# Mutating a nanobody against a Paenibacillus SnoaL-like protein

The starting design is a nanobody that sits against a SnoaL-like domain-containing protein from Paenibacillus, using its CDR1 and CDR3 loops. Every structure and binding outcome here is predicted, and none comes from experiment.

Target: MKEQQQADNEQNVPKQIMQHFTGLLLEGKLDEWAELFTTDAIFEFPYSPPGYPQRLEGKSAIFNHVNALFKFLKIHQFSEPTILIDSDQQRFVAEFTCEGVFLSTGKPYNQTYISVVSYNYDKITHYRDYWNPLIVMESEMGGVVDEQ

Starting nanobody: EVQLVESGGGLVQPGGSLRLSCAASGFLFFLITMYWVRQAPGKGLEWVSEINGDGSTTKYPQSVRGRFTISRDNAKNTLYLQMNSLRPEDTAVYYCAKPGPGFYRRGPLSPSDVRGQGTLVTVSS

Folding the sequences together gives this model.
Amino acid sequence: MKEQQQADNEQNVPKQIMQHFTGLLLEGKLDEWAELFTTDAIFEFPYSPPGYPQRLEGKSAIFNHVNALFKFLKIHQFSEPTILIDSDQQRFVAEFTCEGVFLSTGKPYNQTYISVVSYNYDKITHYRDYWNPLIVMESEMGGVVDEQ
Amino acid sequence: EVQLVESGGGLVQPGGSLRLSCAASGFLFFLITMYWVRQAPGKGLEWVSEINGDGSTTKYPQSVRGRFTISRDNAKNTLYLQMNSLRPEDTAVYYCAKPGPGFYRRGPLSPSDVRGQGTLVTVSS
């Protein structure tokens, strides 16, 4: 029966990817984190404001971006991801949050993410990183002041 | 708040050189594309140069290509424009600019873009 196949193949891979993705970022192990991606992986930022990066092509570009970013941003924790799996496409959606701080200003970086992730075996081939651009823009300028 | 402060303008003879600087603060400078625009007396704004966040990609219109070089120092939050082989038609107020959150970009400066007060460059004998 097909039911004796390891159900963990389909359910565990998305969880393992996100556990490593968030855990390695928290530990600052960016070389290991980058190894979650295939050499030709695409990383996209669909809500990135004009003038900010929109797309990264390849593992090296992904590493360089995150390595530079974490000189200016510290993340203290991630929530447990809620994962919706599309196993027919080797793709999943993860919802999660972080709590952190912009190092240059001390302002909070408390972000909500939706990630649409495509993978092959245990490596990411496409990562679409949806986040709230207002969090970044509010840290930069005197937009509407949110005192909470 | 975002602040951009241009400096380095002045009077120079044709064929001369100037280096403009733009001190930036109040945003994550290293991430964002920066650009220069200029406005000659009685004329509209003209896009002059553009550089992406890490400095790997630069762009120029034909009017300045080969004479102007945009650069940035992300450690100092400073944007530069090296202007060589200056001509009288380069006379203008030069502004550095940061893209704003506007959805569409039409022309050299969107209404939501941030620019400094400018620095005057006069190329005259």

Numbering runs sequentially along each chain. In CDR1, Leu31, Ile32 and Thr33 follow the target's Gly51–Pro53 loop, while Phe27, Leu28 and Phe30 meet neighboring surfaces. In CDR3, Lys98 forms a salt bridge with target Glu140, and Pro101 rests on target Met137. Each trial mutates the best design so far, called the parent sequence.

## Trial 1: Thr33Lys

Thr33 hydrogen-bonds to the backbone of target Gly51. Lysine underperforms in silico, leaving the nanobody's placement uncertain. A long, charged side chain may not fit where the backbones approach so closely.

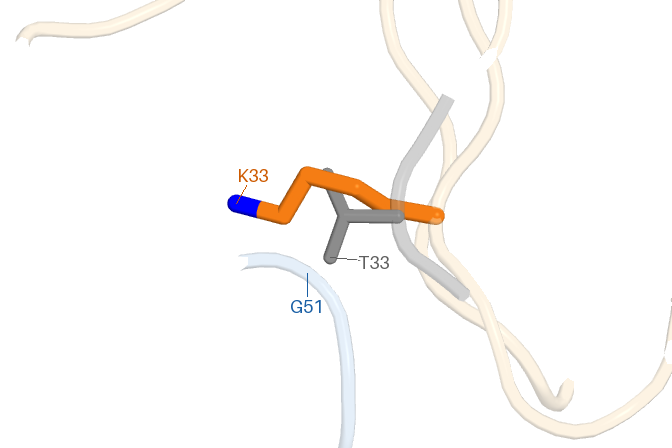
Thr33Lys beside target Gly51, with the old side chain gray, the new one orange and the target blue. In every panel, a dashed line is a polar contact in that particular model; the text counts only contacts that most of the models share.

## Trial 2: Leu28Asn

Leu28 lies against target Phe102. Asparagine is predicted to be harmful, and no reliable complex emerges. A polar amide is probably a poor partner for this aromatic surface.

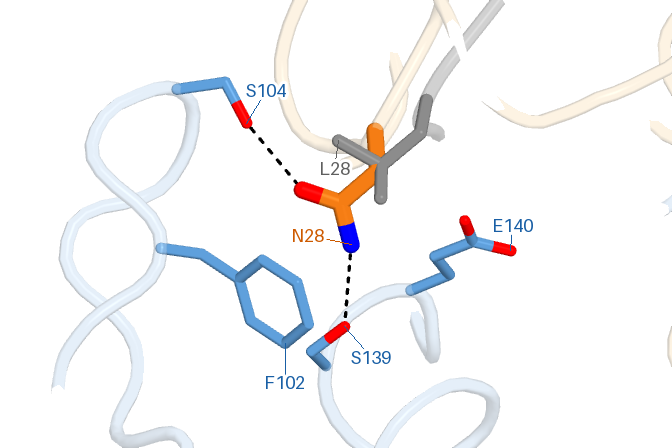
Leu28Asn with target Phe102, Ser104 and Glu140.

## Trial 3: Phe30Asn

Phe30 covers Ala68, Leu69 and Phe72 on a target helix. Asparagine outperforms it in silico and is carried forward.

Asn30 keeps only the Phe72 contact, but the nanobody shifts. Leu28 reaches target Tyr52, Leu31 trades target Pro53 for His65, and Val2 gains a backbone hydrogen bond with target Glu140. Removing the ring may let its neighbors settle better.

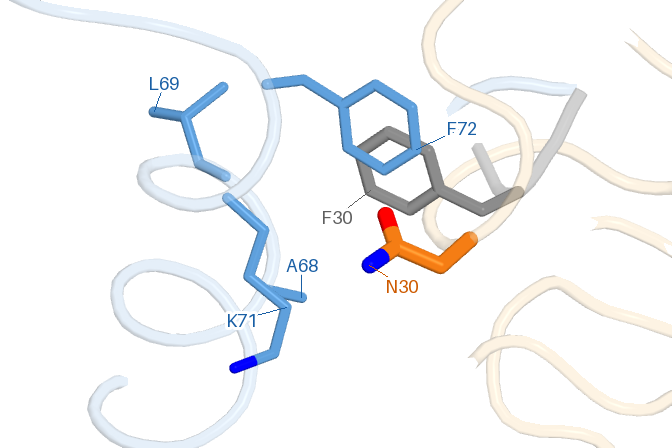
Phe30Asn with target Ala68, Leu69 and Phe72.

## Trial 4: Pro101Gln

Pro101 touches target Met137. Glutamine is predicted to be very harmful, with no dependable binding geometry. The methionine surface likely prefers a nonpolar partner.

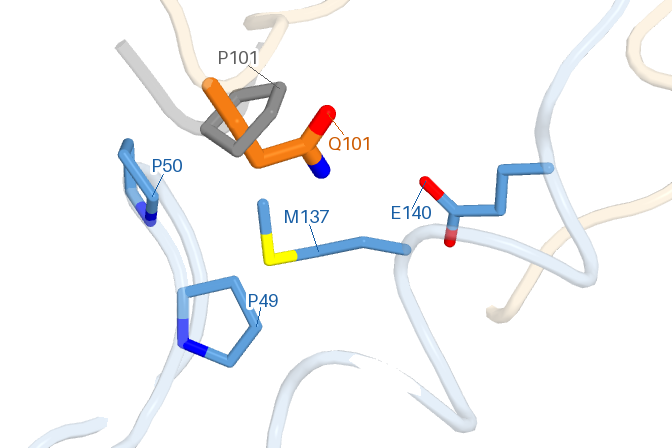
Pro101Gln with target Pro49, Met137 and Glu140.

## Trial 5: Leu28Pro + Asn30Phe + Ile32Arg + Pro101Phe

The old CDR1 residues contact target Gly51, Tyr52, Phe72 and Phe102, while Pro101 meets Met137. The combination underperforms the parent sequence in silico.

In a shifted pose, Arg32 forms a salt bridge with target Glu140 and Phe101 spreads around target Met137. However, Pro28 retains only target Phe72, and Val2 loses its hydrogen bond. Attractive new contacts need not add up to a better design.

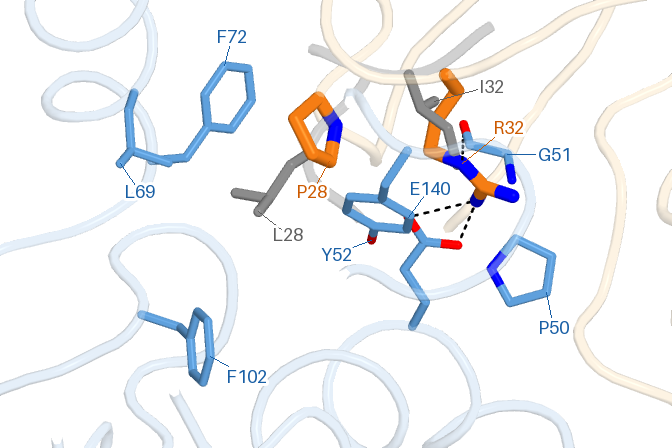
Ile32Arg and Leu28Pro with target Gly51, Tyr52, Phe72 and Glu140.

## Trial 6: Leu28Met + Lys98Asn + Pro101Leu + Phe103Ser

Leu28 sits among the target's aromatic rings, while Lys98, Pro101 and Phe103 meet target Glu140, Met137 and Pro50, respectively. This set underperforms badly in silico.

Met28 preserves its contacts, but the salt bridge disappears, and Leu101 and Ser103 only graze the target. A loosened CDR3 is the likely cost.

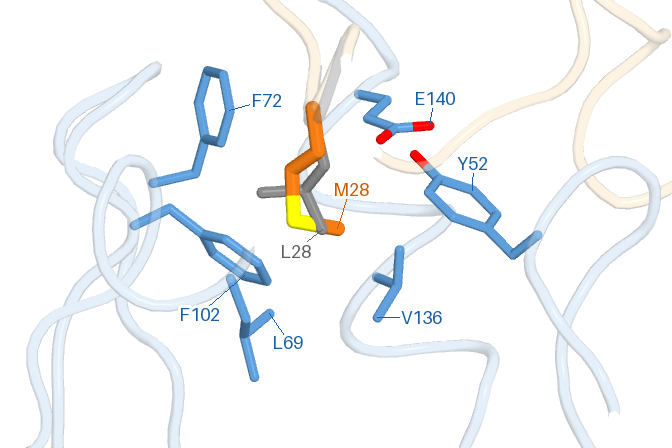
Leu28Met with target Tyr52, Phe72 and Phe102.

## Trial 7: Pro101Phe

Pro101 still rests on target Met137. On its own, phenylalanine is predicted to be helpful, and it joins the parent sequence.

The ring contacts target Pro49, Val136, Met137 and Glu140. It appears to fill a largely hydrophobic space between loop and helix that proline cannot span.

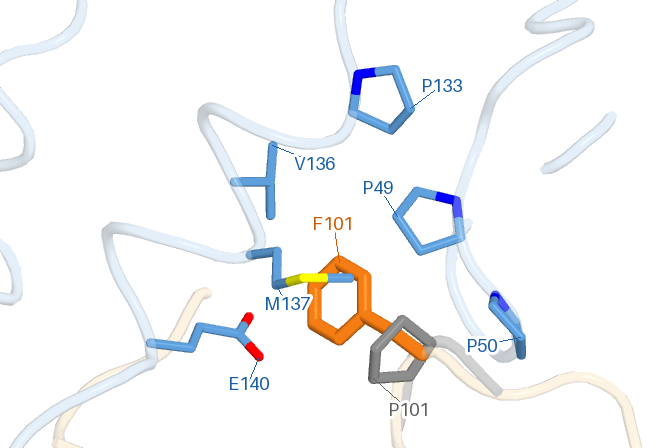
Pro101Phe with target Pro49, Val136, Met137 and Glu140.

## Trial 8: Asn30Phe + Ile32Arg + Phe101Tyr + Gly102Asp

Here Asn30 touches target Phe72 and hydrogen-bonds to the Ala68 backbone. Ile32, Phe101 and, marginally, Gly102 line the target's Pro49–Tyr52 loop. Together the mutations are predicted to be very harmful. The resulting model is too uncertain to show which is responsible.

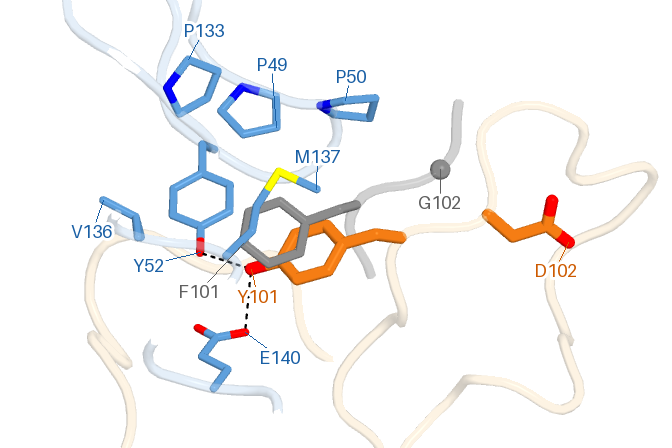
Phe101Tyr and Gly102Asp with target Pro49, Pro50 and Met137.

## Trial 9: Phe27Tyr

Phe27 leans on target Glu140. Tyrosine underperforms in silico.

That contact survives and Lys98 gains a hydrogen bond to target Tyr52, but Leu28 and Leu31 both lose Tyr52, and Ile32 loses target Gly51. Accommodating the hydroxyl may disturb packing along CDR1.

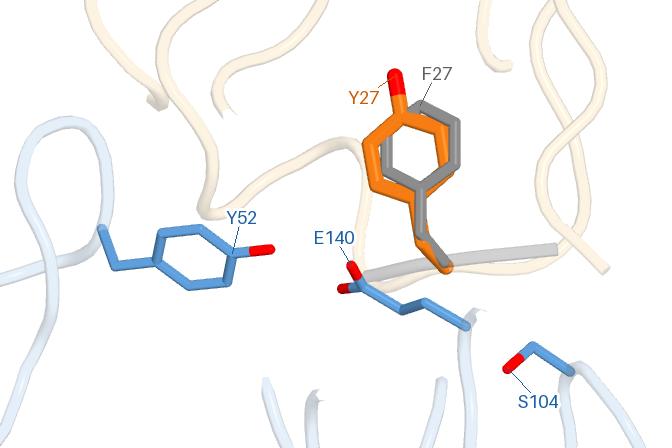
Phe27Tyr with target Tyr52, Ser104 and Glu140.

## Trial 10: Phe27Leu + Ile32Leu + Phe101Leu + Gly102Tyr

Both phenylalanines touch target Glu140, Ile32 meets Gly51 and Tyr52, and Gly102 brushes Pro50. The variant underperforms by a wide margin in silico.

Leu32 keeps its partners and Tyr102 remains peripheral. Leu27 makes only glancing contact, and Leu101 reaches just target Met137 and Met141, suggesting that leucine cannot fill the space the rings leave.

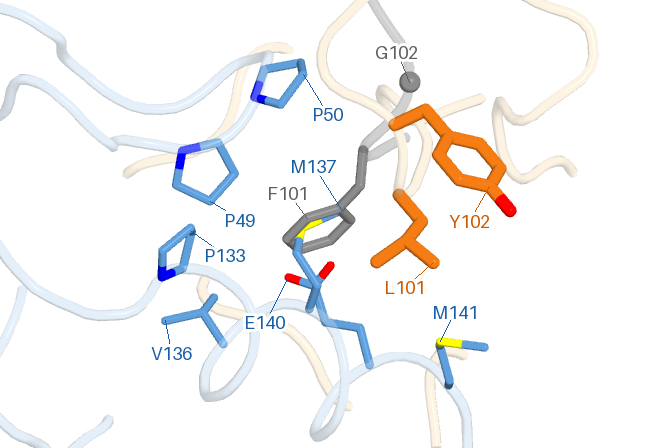
Phe101Leu and Gly102Tyr with target Pro50, Met137 and Met141.

## Trial 11: Phe29Leu

Phe29 only skims target Phe72. Leucine is predicted to be very harmful, and the nanobody cannot be placed reliably. Target contacts do not explain this; the ring may support CDR1's own shape.

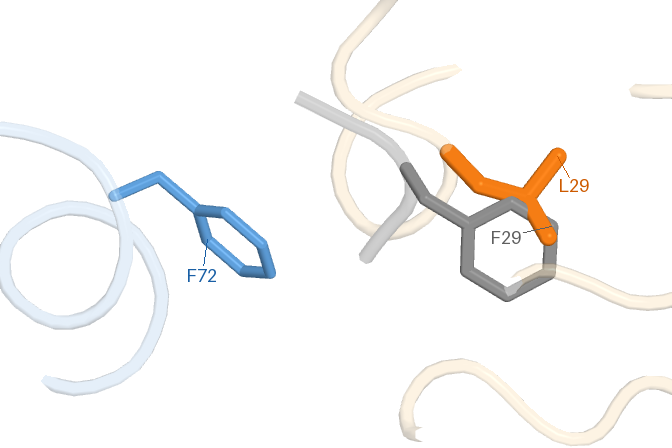
Phe29Leu with target Phe72.

## Trial 12: Lys98Arg + Gly102Asp + Tyr104Asn + Arg106Lys

Lys98 pairs with target Glu140 and Gly102 grazes target Pro50, while Tyr104 and Arg106 make no consistent contact. The set outperforms the parent sequence in silico, and all four mutations are kept.

Arg98 maintains the salt bridge, and the other new residues remain peripheral. Meanwhile, Phe101 gains target Met141, and Phe103 gains target Pro49 and Pro133. CDR3 may be better seated, though no single mutation can be credited.

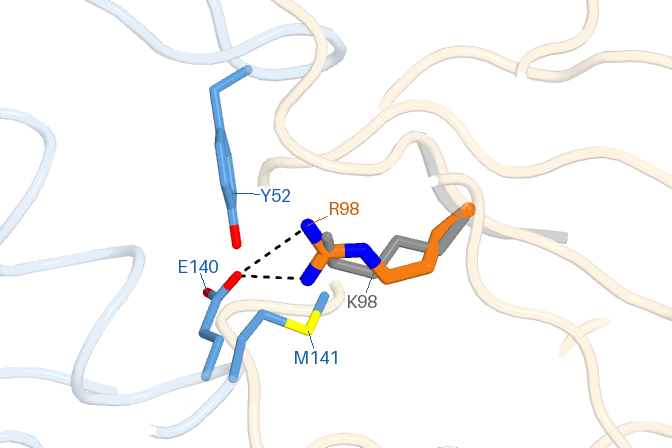
Lys98Arg with target Tyr52, Glu140 and Met141.

## Trial 13: Leu28Ile + Leu31Trp + Asp102Ser + Phe103Arg

The leucines lie between target Tyr52 and the His65–Phe72 helix. Asp102 brushes target Pro50, and Phe103 covers target Pro49, Pro50 and Pro133. These mutations are predicted to be strongly harmful, yielding no trustworthy pose. Tryptophan's bulk or arginine's charge could be at fault, but neither is isolated.

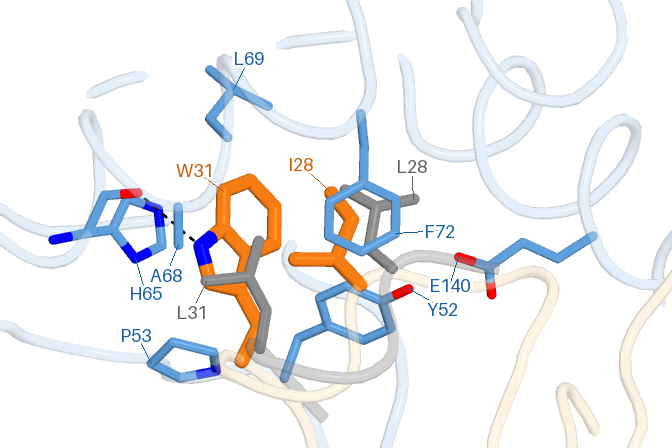
Leu31Trp and Leu28Ile with target Tyr52, His65, Leu69 and Phe72.

## Trial 14: Asn30Phe + Ile32Gln + Phe101Tyr + Phe103Leu

Asn30 meets target Phe72, while Ile32 and both phenylalanines border the target's Pro49–Tyr52 loop. In silico, the variant greatly underperforms.

Gln32 keeps its partners and Tyr101 hydrogen-bonds to target Glu140, but Leu103 retains only target Pro50. Phe30 covers the helix again, and Leu28 loses target Tyr52 and Phe102. Lost hydrophobic packing plausibly outweighs the new bond.

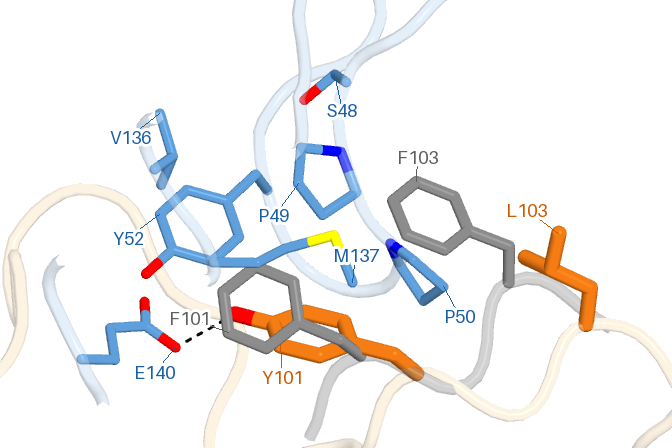
Phe101Tyr and Phe103Leu with target Pro49, Pro50, Met137 and Glu140.

## Trial 15: Gly26Leu + Ile32Val + Phe101Leu + Val114Ala

Gly26 lies at the interface's edge, Ile32 contacts target Gly51 and Tyr52, and Phe101 and Val114 share target Met141. The combination is predicted to be very harmful.

Leu26 adds little, Val32 loses target Gly51, Leu101 keeps only target Met137, and Ala114 falls out of contact. The smaller side chains probably leave gaps.

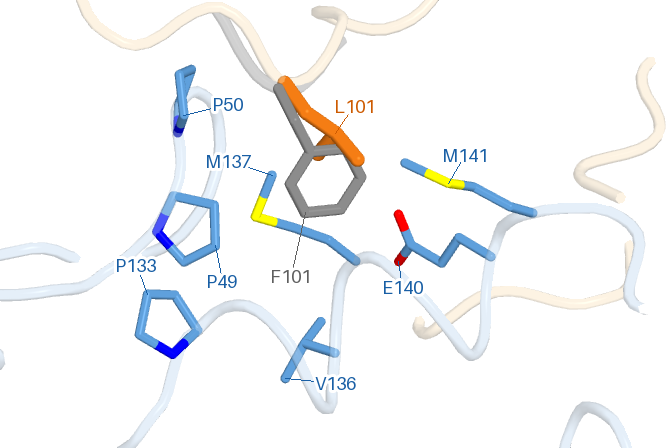
Phe101Leu with target Pro49, Val136, Met137 and Met141.

## Trial 16: Leu31Ile

Leu31 nestles among target Tyr52, His65, Ala68 and Leu69. Isoleucine is predicted to be harmless but no better, so the parent sequence keeps leucine. The partners are unchanged, suggesting that this site accepts either branching pattern.

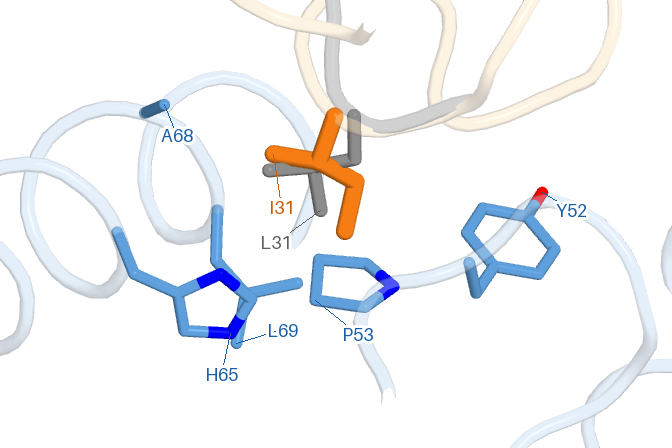
Leu31Ile with target Tyr52, His65, Ala68 and Leu69.

## Trial 17: Phe101Leu

Phe101 spans target Pro49, Val136, Met137, Glu140 and Met141. Leucine alone underperforms in silico.

Of those partners only Met137 remains, and Phe103 also loses target Pro133. Hydrophobicity seems insufficient here without the ring's reach.

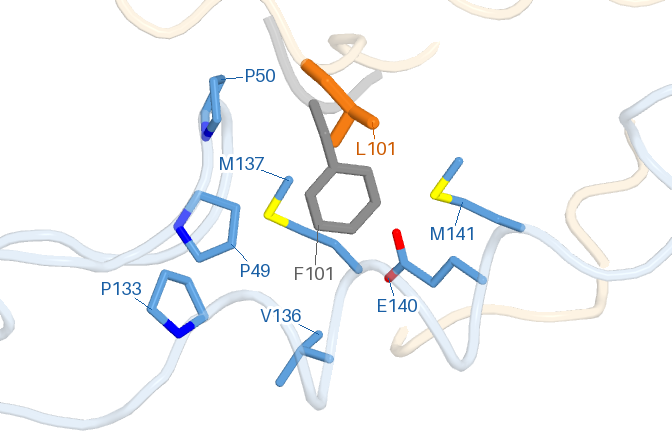
Phe101Leu with target Pro49, Pro133, Met137 and Met141.

## Trial 18: Asn30Phe

Asn30 rests against target Phe72. Restoring the original phenylalanine is predicted to be very harmful.

The ring contacts target Ala68 and Leu69, but Leu28 loses target Tyr52 and Phe102, and Leu31 loses target His65. This largely mirrors trial 3 and supports the inference that bulk here displaces the neighboring leucines.

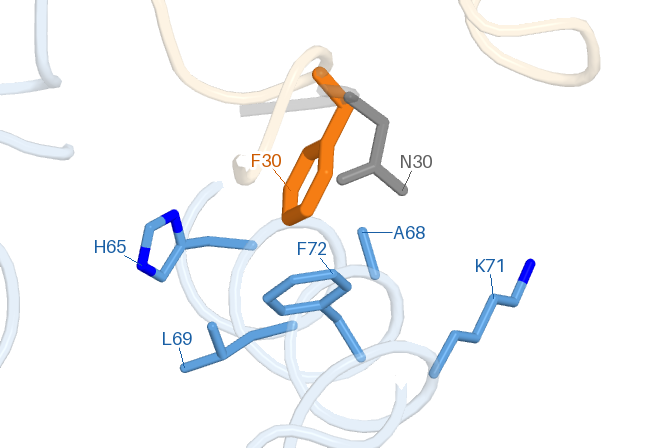
Asn30Phe with target His65, Ala68, Leu69 and Phe72.

## The resulting design

The best design carries Phe30Asn + Lys98Arg + Pro101Phe + Gly102Asp + Tyr104Asn + Arg106Lys. It far outperforms the starting nanobody in silico, with a confidently predicted interface.

Final sequence: EVQLVESGGGLVQPGGSLRLSCAASGFLFNLITMYWVRQAPGKGLEWVSEINGDGSTTKYPQSVRGRFTISRDNAKNTLYLQMNSLRPEDTAVYYCARPGFDFNRKGPLSPSDVRGQGTLVTVSS

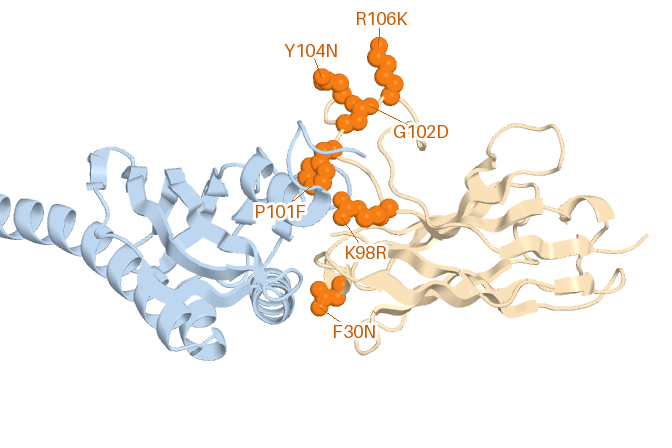
The final complex, with the target pale blue, the nanobody pale orange and the mutated side chains as orange spheres.

## What this target wants

In CDR1, the predictions favor medium-sized hydrophobic side chains around target Tyr52: Leu28, leucine or isoleucine at 31, and Ile32. They also favor Phe27 against target Glu140, Thr33 bonded to target Gly51, and the compact Asn30. Phe29 is worth preserving despite its slight contact.

In CDR3, they favor phenylalanine at 101, bridging target Pro49 and the Met137 helix. The best model also has Phe103 on the target's prolines and a positive charge at 98 facing target Glu140, whose backbone pairs with the nanobody's Val2.

The predictions argue against phenylalanine at 30, lysine at 33, polar amides at 28 or 101, tyrosine at 27, and leucine at 29 or 101. More broadly, they disfavor gaining contacts at one position at the expense of its neighbors' packing.